Student: The target is a DUF3459 domain-containing protein from Bifidobacterium, possibly just one domain of it: HVEINAAEEFDDPGSVYSFYKKLIAMRHNNATIATGEWNLVAADSEQVYSFTRTSGDDTILVIVNLTDRTAQVPAEVAQLLEDGVGESQVLLSTYDAVHSVKSVARGELARWEGVMIQL

The starting binder is a nanobody: QVQLQESGGGLVQAGGSLRLSCAASGTISSDYIDGWYRQAPGKQREWVAGITVRGFTLYADFVKGRFTISRDNAKNTVFLQMNSLKPEDTAVYYCNRESIYDDGPEGPWGKGTQVTVSS

Backbone model:
Amino acid sequence: HVEINAAEEFDDPGSVYSFYKKLIAMRHNNATIATGEWNLVAADSEQVYSFTRTSGDDTILVIVNLTDRTAQVPAEVAQLLEDGVGESQVLLSTYDAVHSVKSVARGELARWEGVMIQL
Amino acid sequence: QVQLQESGGGLVQAGGSLRLSCAASGTISSDYIDGWYRQAPGKQREWVAGITVRGFTLYADFVKGRFTISRDNAKNTVFLQMNSLKPEDTAVYYCNRESIYDDGPEGPWGKGTQVTVSS
Repeated sequence: HVEINAAEEFDDPGSVYSFYKKLIAMRHNNATIATGEWNLVAADSEQVYSFTRTSGDDTILVIVNLTDRTAQVPAEVAQLLEDGVGESQVLLSTYDAVHSVKSVARGELARWEGVMIQL
Repeated sequence: QVQLQESGGGLVQAGGSLRLSCAASGTISSDYIDGWYRQAPGKQREWVAGITVRGFTLYADFVKGRFTISRDNAKNTVFLQMNSLKPEDTAVYYCNRESIYDDGPEGPWGKGTQVTVSS
């Protein structure tokens, strides 16, 4: 669960709050985000909040580093990325798509980094 | 160290399609994102699309679903399928690779392949 101090991070495009607002807005244009089955992933991670939304063959993975320091991509998340068939695509990132593809490839997330991936 | 050669450019009418190829010499490595870039006369070179060895894809916002990047690892080749071409897509297109550990493409840049879209 993300909790943001509004005075410190309100409307910051690099913040987790801004990422979450954009994710909610994307529900208008993506049925899997809007109505797909929600599943928590790597629930034991203290730094990384991650979940999937699934509708038919579409799976969207969301990964958020909730801390102000580098976090390792949890093993369960890494396994989902390894198991993917076909092309995966970054749909949303706190930083930018290139940054987040590099983060995922290294197995690390920068501080406050959120990523939404079409699997 | 790695040599990248672009091909497949040409003259096409608006609404048409072209497929660009980027043939790489050397070893495939998961440490890089292969990308397409473009430069119109008098403008800065801009990133168009990227793909990892595993098939993660990313696109610049202006692509808007019109271009598809792909790769054939057996041929060590990256492709850019460009559909619904517009006159503003006219540019020299380059491929390059970017380390997942560093910022920006590694260079050197090749000669590129000219894409010209007539109205």

How does it sit on the target?

Tutor: Every structure and outcome here is a computer prediction, not a measurement. Numbering runs sequentially along each chain, without an antibody scheme.

The binder's CDR2 lies along a target strand, where Gly55 and Thr57 form backbone hydrogen bonds with target Ser88. Binder Phe56 rests against target Leu81, Ser88 and Val104, and binder Arg54 makes a salt bridge with target Glu82. The binder's Ile33, Trp47 and Leu58 cover a helical patch that includes target Ala97, Val98 and Val101. CDR3 gathers around target Lys102, Ala105 and Arg106, with binder Glu98 pairing with the lysine's charge.

Student: What does Ser99→Gln/Asp103→His do in the binder's CDR3?

Tutor: It is computed to be unfavorable, so the starting design remains the current lead. Ser99 had a backbone hydrogen bond to target Lys102, which Asp103 only grazed. The variant has no reliable placement, so there are no new contacts to explain the setback.

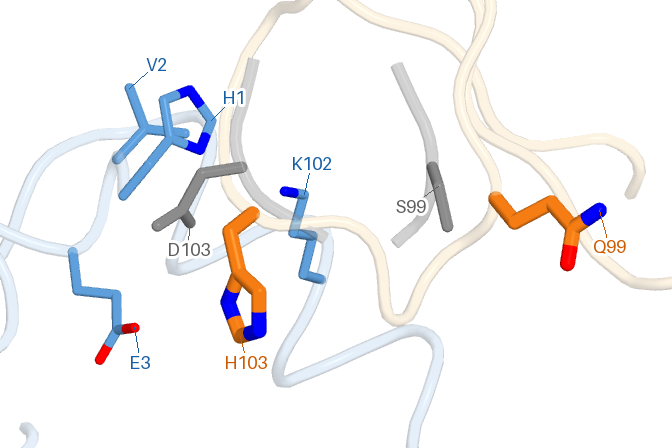
Ser99→Gln/Asp103→His with target His1, Val2, Glu3 and Lys102, showing old side chains in gray, new ones in orange and target residues in blue. Here and below, any dashes link polar atoms that lie close in one sampled model; the text follows the consensus of the predictions, so the two can differ.

Student: And Tyr59→Thr/Tyr101→Ala?

Tutor: This pair is also computed to be unfavorable and is dropped. Binder Tyr59 lay against target Gln89, and Tyr101 against target Arg106. Removing both rings may cost packing surface, but the variant's position is too uncertain to tell.

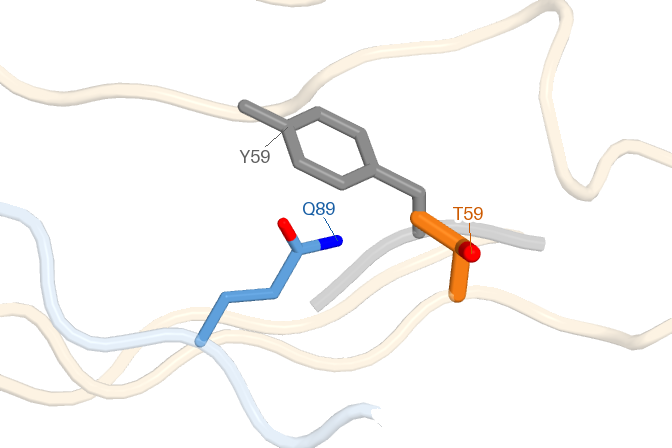
Tyr59→Thr beside target Gln89.

Student: What about Phe56→Gln/Asp102→Leu?

Tutor: The computed effect is unfavorable, leaving the lead unchanged. Polar glutamine may suit target Leu81 and Val104 less well than Phe56 did. However, binder Asp102, whose backbone bonded to target Lys102, changes too, and no dependable structure emerges to separate the effects.

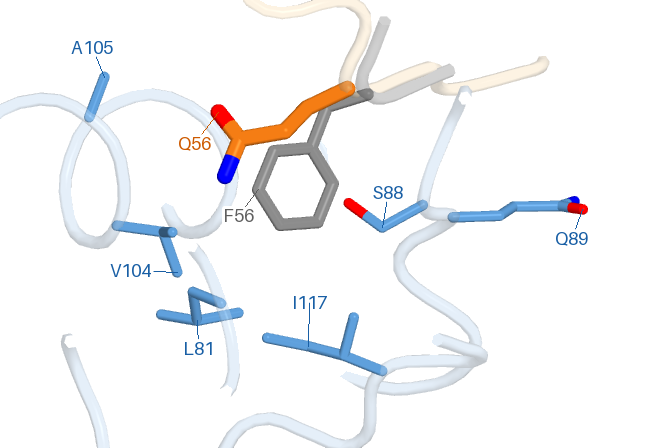
Phe56→Gln among target Leu81, Ser88, Gln89, Val104, Ala105 and Ile117.

Student: How does Ser99→Tyr fare alone?

Tutor: It is computed to be neutral and is not kept. Tyr99 merely brushes target Lys102, without the former hydrogen bond. Binder Ile100 also loses its packing against that lysine, while binder Leu58 gains target Val90, so the changes may offset each other.

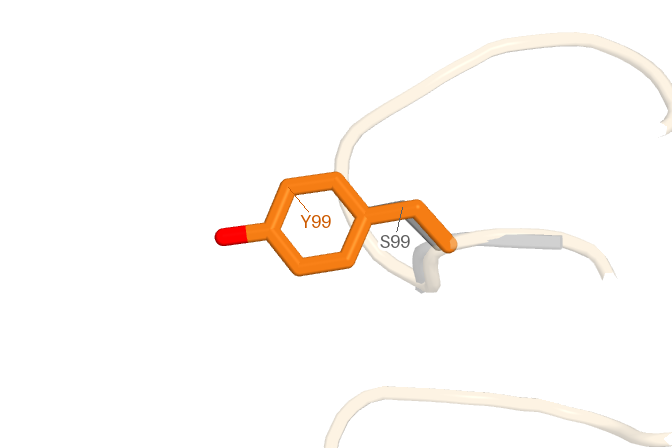
Ser99→Tyr, with no target residue near enough to draw.

Student: What happens with Phe56→Leu/Tyr59→Phe in CDR2?

Tutor: That variant is computed to be strongly favorable and becomes the current lead. Leu56 gives up target Leu81, keeps Ser88 and Val104, and adds Val90, Val101 and Ile117. A branched aliphatic side chain may fit between the strand and helix better than a flat ring. Binder Phe59 still meets target Gln89 without the hydroxyl. The contacts point toward position 56, but neither substitution is isolated.

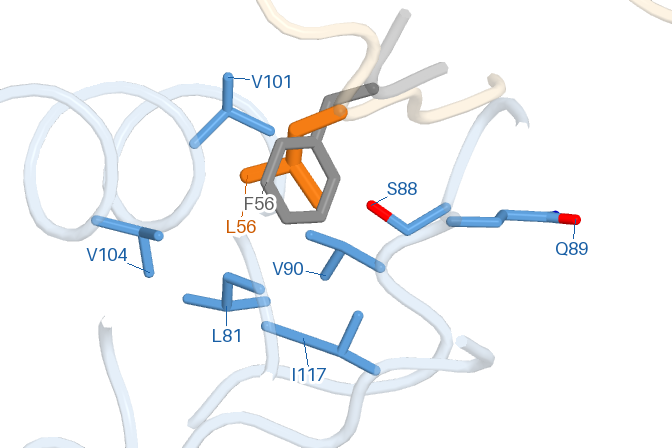
Phe56→Leu amid target Leu81, Ser88, Gln89, Val90, Val101, Val104 and Ile117.

Student: And Ile100→Leu on that lead?

Tutor: Essentially no change is computed, so Ile100 stays. Both isomers lie against target Lys102, Ala105 and Arg106 and make a backbone hydrogen bond to the arginine. The branching seems to matter little here.

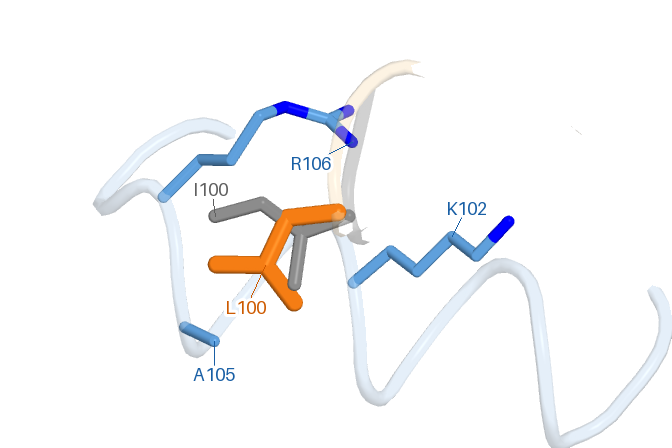
Ile100→Leu with target Lys102, Ala105 and Arg106.

Student: What does Ile33→Leu/Ser99→Gly give?

Tutor: It is computed to be favorable, and both substitutions carry forward. In CDR1, Ile33 touched target Val101 and Lys102, whereas Leu33 keeps only the lysine. Binder Ser99 by now just skims that lysine, as does Gly99. These contacts do not explain the gain.

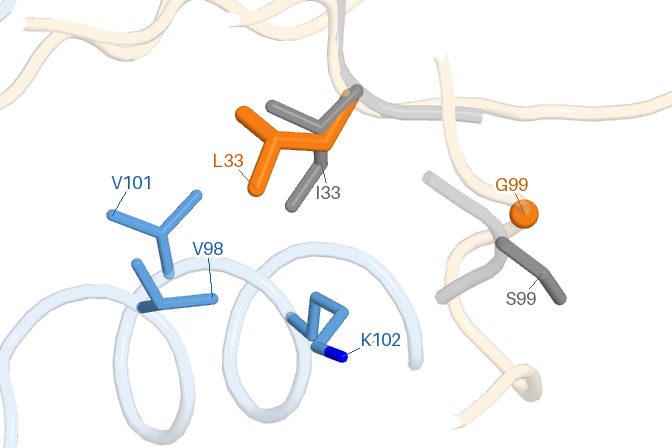
Ile33→Leu/Ser99→Gly with target Val98, Val101 and Lys102.

Student: How about Asp102→Glu in CDR3?

Tutor: The computed result is neutral, and Asp102 remains. Either residue bonds to target Lys102 through its backbone, which a longer side chain need not disturb.

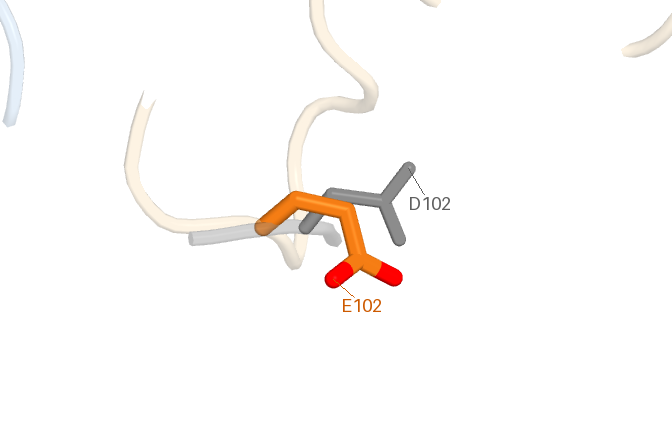
Asp102→Glu, with no target residue in drawing range.

Student: And Leu58→Ala in CDR2?

Tutor: Computed to be favorable, this variant takes over as the current lead. Leu58 contacted target Ala97, Val98 and Val101; Ala58 contacts target Val90 and Ala97. Meanwhile, binder Leu33 picks up target Val101, and framework Trp47 picks up target Ala97. The smaller side chain plausibly lets its neighbors settle closer to the helix.

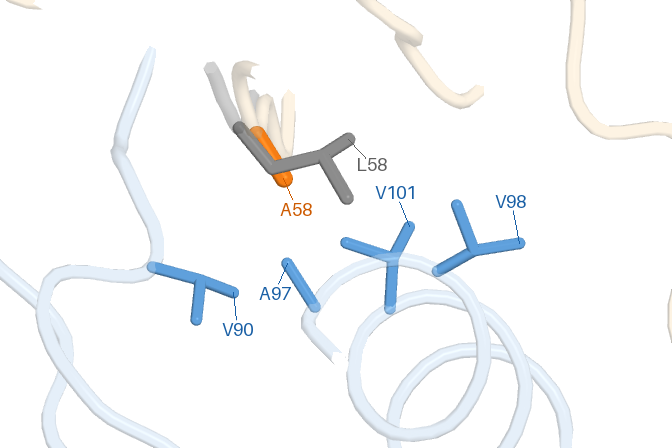
Leu58→Ala with target Val90, Ala97, Val98 and Val101.

Student: What does Asp102→Glu do with Ala58 in place?

Tutor: Again it is computed to be neutral and is left out. The backbone hydrogen bond to target Lys102 persists, as does the side chain's negative charge.

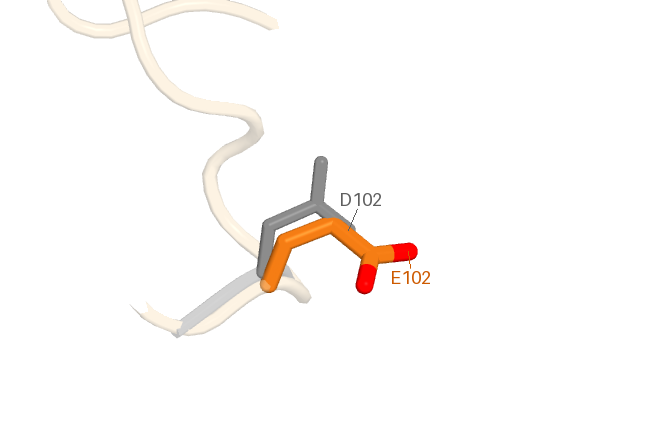
Asp102→Glu, with no target residue close enough to appear.

Student: What about the reversal Gly99→Ser?

Tutor: It makes no real computed difference, so Gly99 stays. Both residues have only glancing contact with target Lys102. This suggests that binder Leu33 drove the earlier paired gain, although position 58 has changed since then.

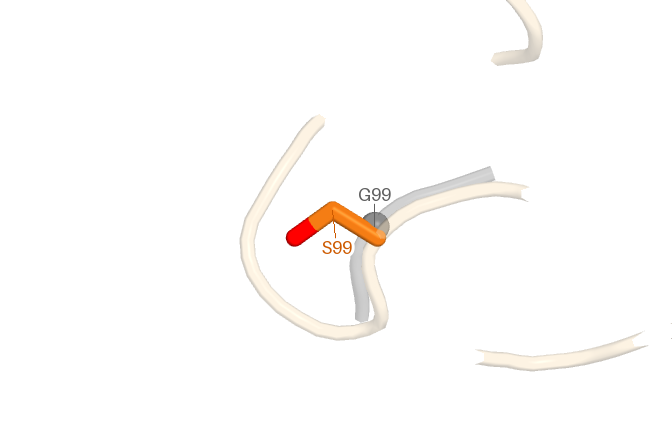
Gly99→Ser, with no target residue near enough to show.

Student: And Asp102→Gly?

Tutor: That is computed to be neutral too, and the lead holds. The hydrogen bond to target Lys102 survives with no side chain at all, supporting the idea that this position contributes mainly through its backbone.

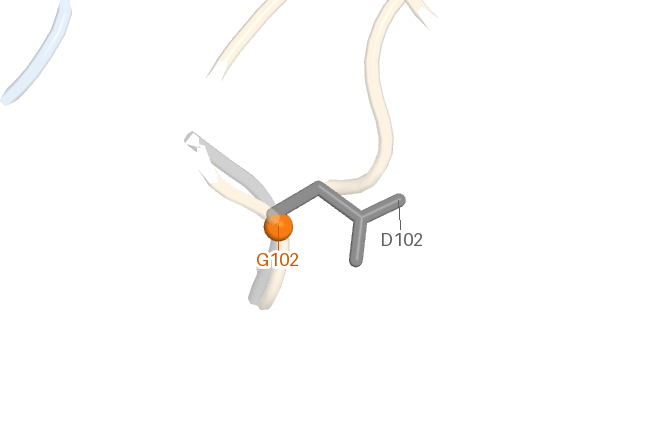
Asp102→Gly, with the target too distant to draw.

Student: What comes of Ala58→Phe/Asp103→His?

Tutor: The pair is computed to be unfavorable and is set aside. Phe58 trades target Val90 and Ala97 for Ser88, Val101 and Val104, and the binder shifts. Its Gly55 loses the backbone bond to target Ser88, and its Leu56 loses target Ser88 and Val90. New contacts from binder Trp47, Leu56 and Thr57 to target Val101, Glu82 and Gly86, respectively, apparently fail to compensate. His103, like Asp103, hardly reaches target Lys102, so crowding by the ring is the likelier cause, though it is not isolated.

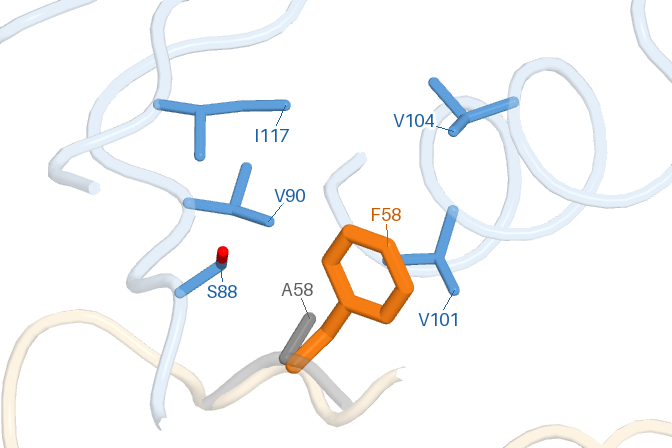
Ala58→Phe with target Ser88, Val90, Val101, Val104 and Ile117, the old binder overlaid on the new pose.

Student: How does Phe59→Ile/Ile100→Gln fare?

Tutor: Its computed effect is unfavorable, so neither is adopted. Ile59 scarcely meets target Gln89, where the ring had packed. Gln100 loses isoleucine's packing and backbone bond, retaining only a faint touch on target Arg106. Binder Leu33, Trp47 and Ala58 also lose target Val101, Ala97 and Val90, respectively. The interface seems to loosen broadly, and either substitution could be responsible.

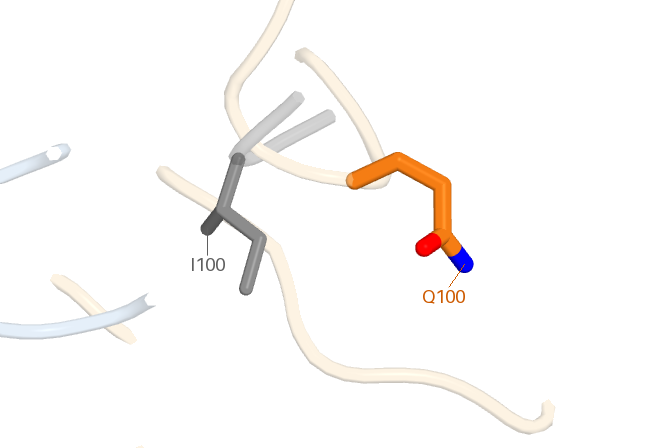
Ile100→Gln, with the old binder overlaid on the new pose and no target residue near enough to draw.

Student: And Leu56→Ala/Asp102→Glu?

Tutor: This variant is computed to be unfavorable, and the lead stands. Ala56 loses target Val90 and Ile117 and only grazes Ser88, Val101 and Val104, while binder Thr57 loses target Glu87. Glu102 keeps its backbone bond and was neutral alone on this lead, which implicates Ala56. A methyl group is probably too small to fill that hydrophobic pocket.

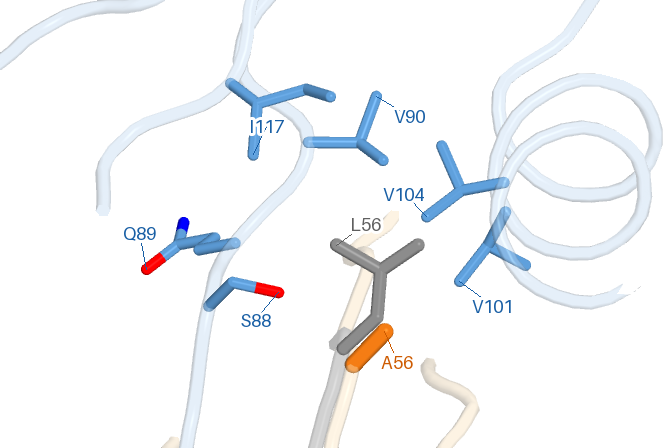
Leu56→Ala among target Ser88, Gln89, Val90, Val101, Val104 and Ile117.

Student: What does Gly104→Asn do in CDR3?

Tutor: It is computed to be neutral and is not retained. Gly104 was at the fringe of target Lys102, and Asn104 makes no lasting target contact, so little appears to be at stake.

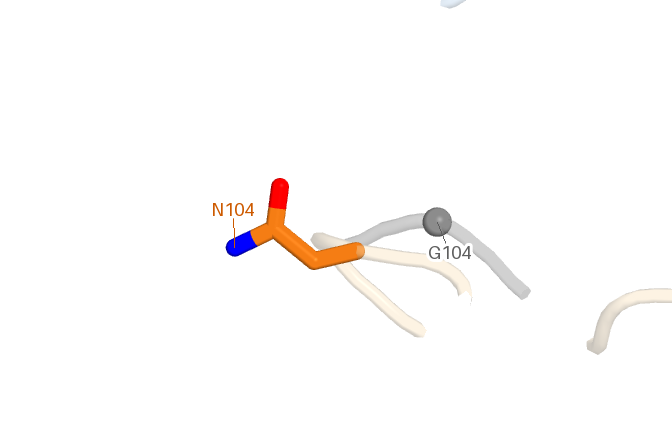
Gly104→Asn, with no target residue within drawing distance.

Student: And Ile100→Thr?

Tutor: The computed outcome is about even, so Ile100 remains. Thr100 stops packing against target Ala105 and Arg106 but keeps target Lys102 and the backbone bond to the arginine. Binder Tyr101 gains a hydrogen bond to target Glu108, perhaps balancing the loss.

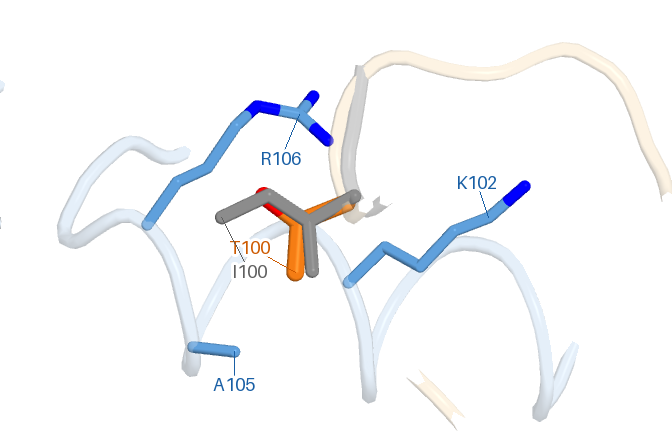
Ile100→Thr with target Lys102, Ala105 and Arg106.

Student: Which design comes out best overall?

Tutor: The one carrying Ile33→Leu/Phe56→Leu/Leu58→Ala/Tyr59→Phe/Ser99→Gly. It is computed to be far more favorable than the start, with a confidently predicted interface. Its sequence is: QVQLQESGGGLVQAGGSLRLSCAASGTISSDYLDGWYRQAPGKQREWVAGITVRGLTAFADFVKGRFTISRDNAKNTVFLQMNSLKPEDTAVYYCNREGIYDDGPEGPWGKGTQVTVSS

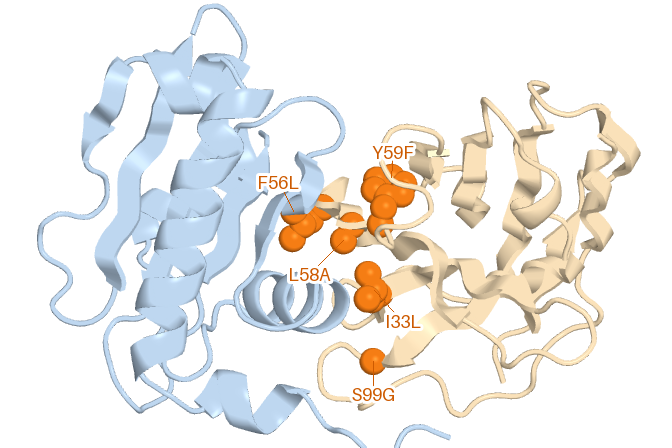
The final complex, with the target in pale blue, the binder in pale orange and side chains that differ from the start as orange spheres.

Student: So what does this target want from a binder?

Tutor: The predictions favor a CDR2 backbone paired with the target strand, with binder Gly55 bonded to target Ser88, and Thr57 to target Ser88 and Val90. Beside that, they favor a leucine-sized hydrophobe at binder position 56 to reach target Val90, Val101, Val104 and Ile117, and a small residue at 58, apparently leaving room for binder Leu33 and Trp47 against the helix. A ring at 59 facing target Gln89 looks useful, though it never changes alone.

The salt bridges from binder Arg54 and Glu98 to target Glu82 and Lys102 persist but are untested, and binder Tyr101 still rests on target Arg106. Binder position 100 accepts isoleucine, leucine or threonine, each preserving the backbone bond to that arginine, while 99, 102 and 104 tolerate the single substitutions tried. The predictions, largely from paired substitutions, argue against a tiny or polar residue at 56, a bulky ring at 58, and changes that strip packing from 59 and 100 together.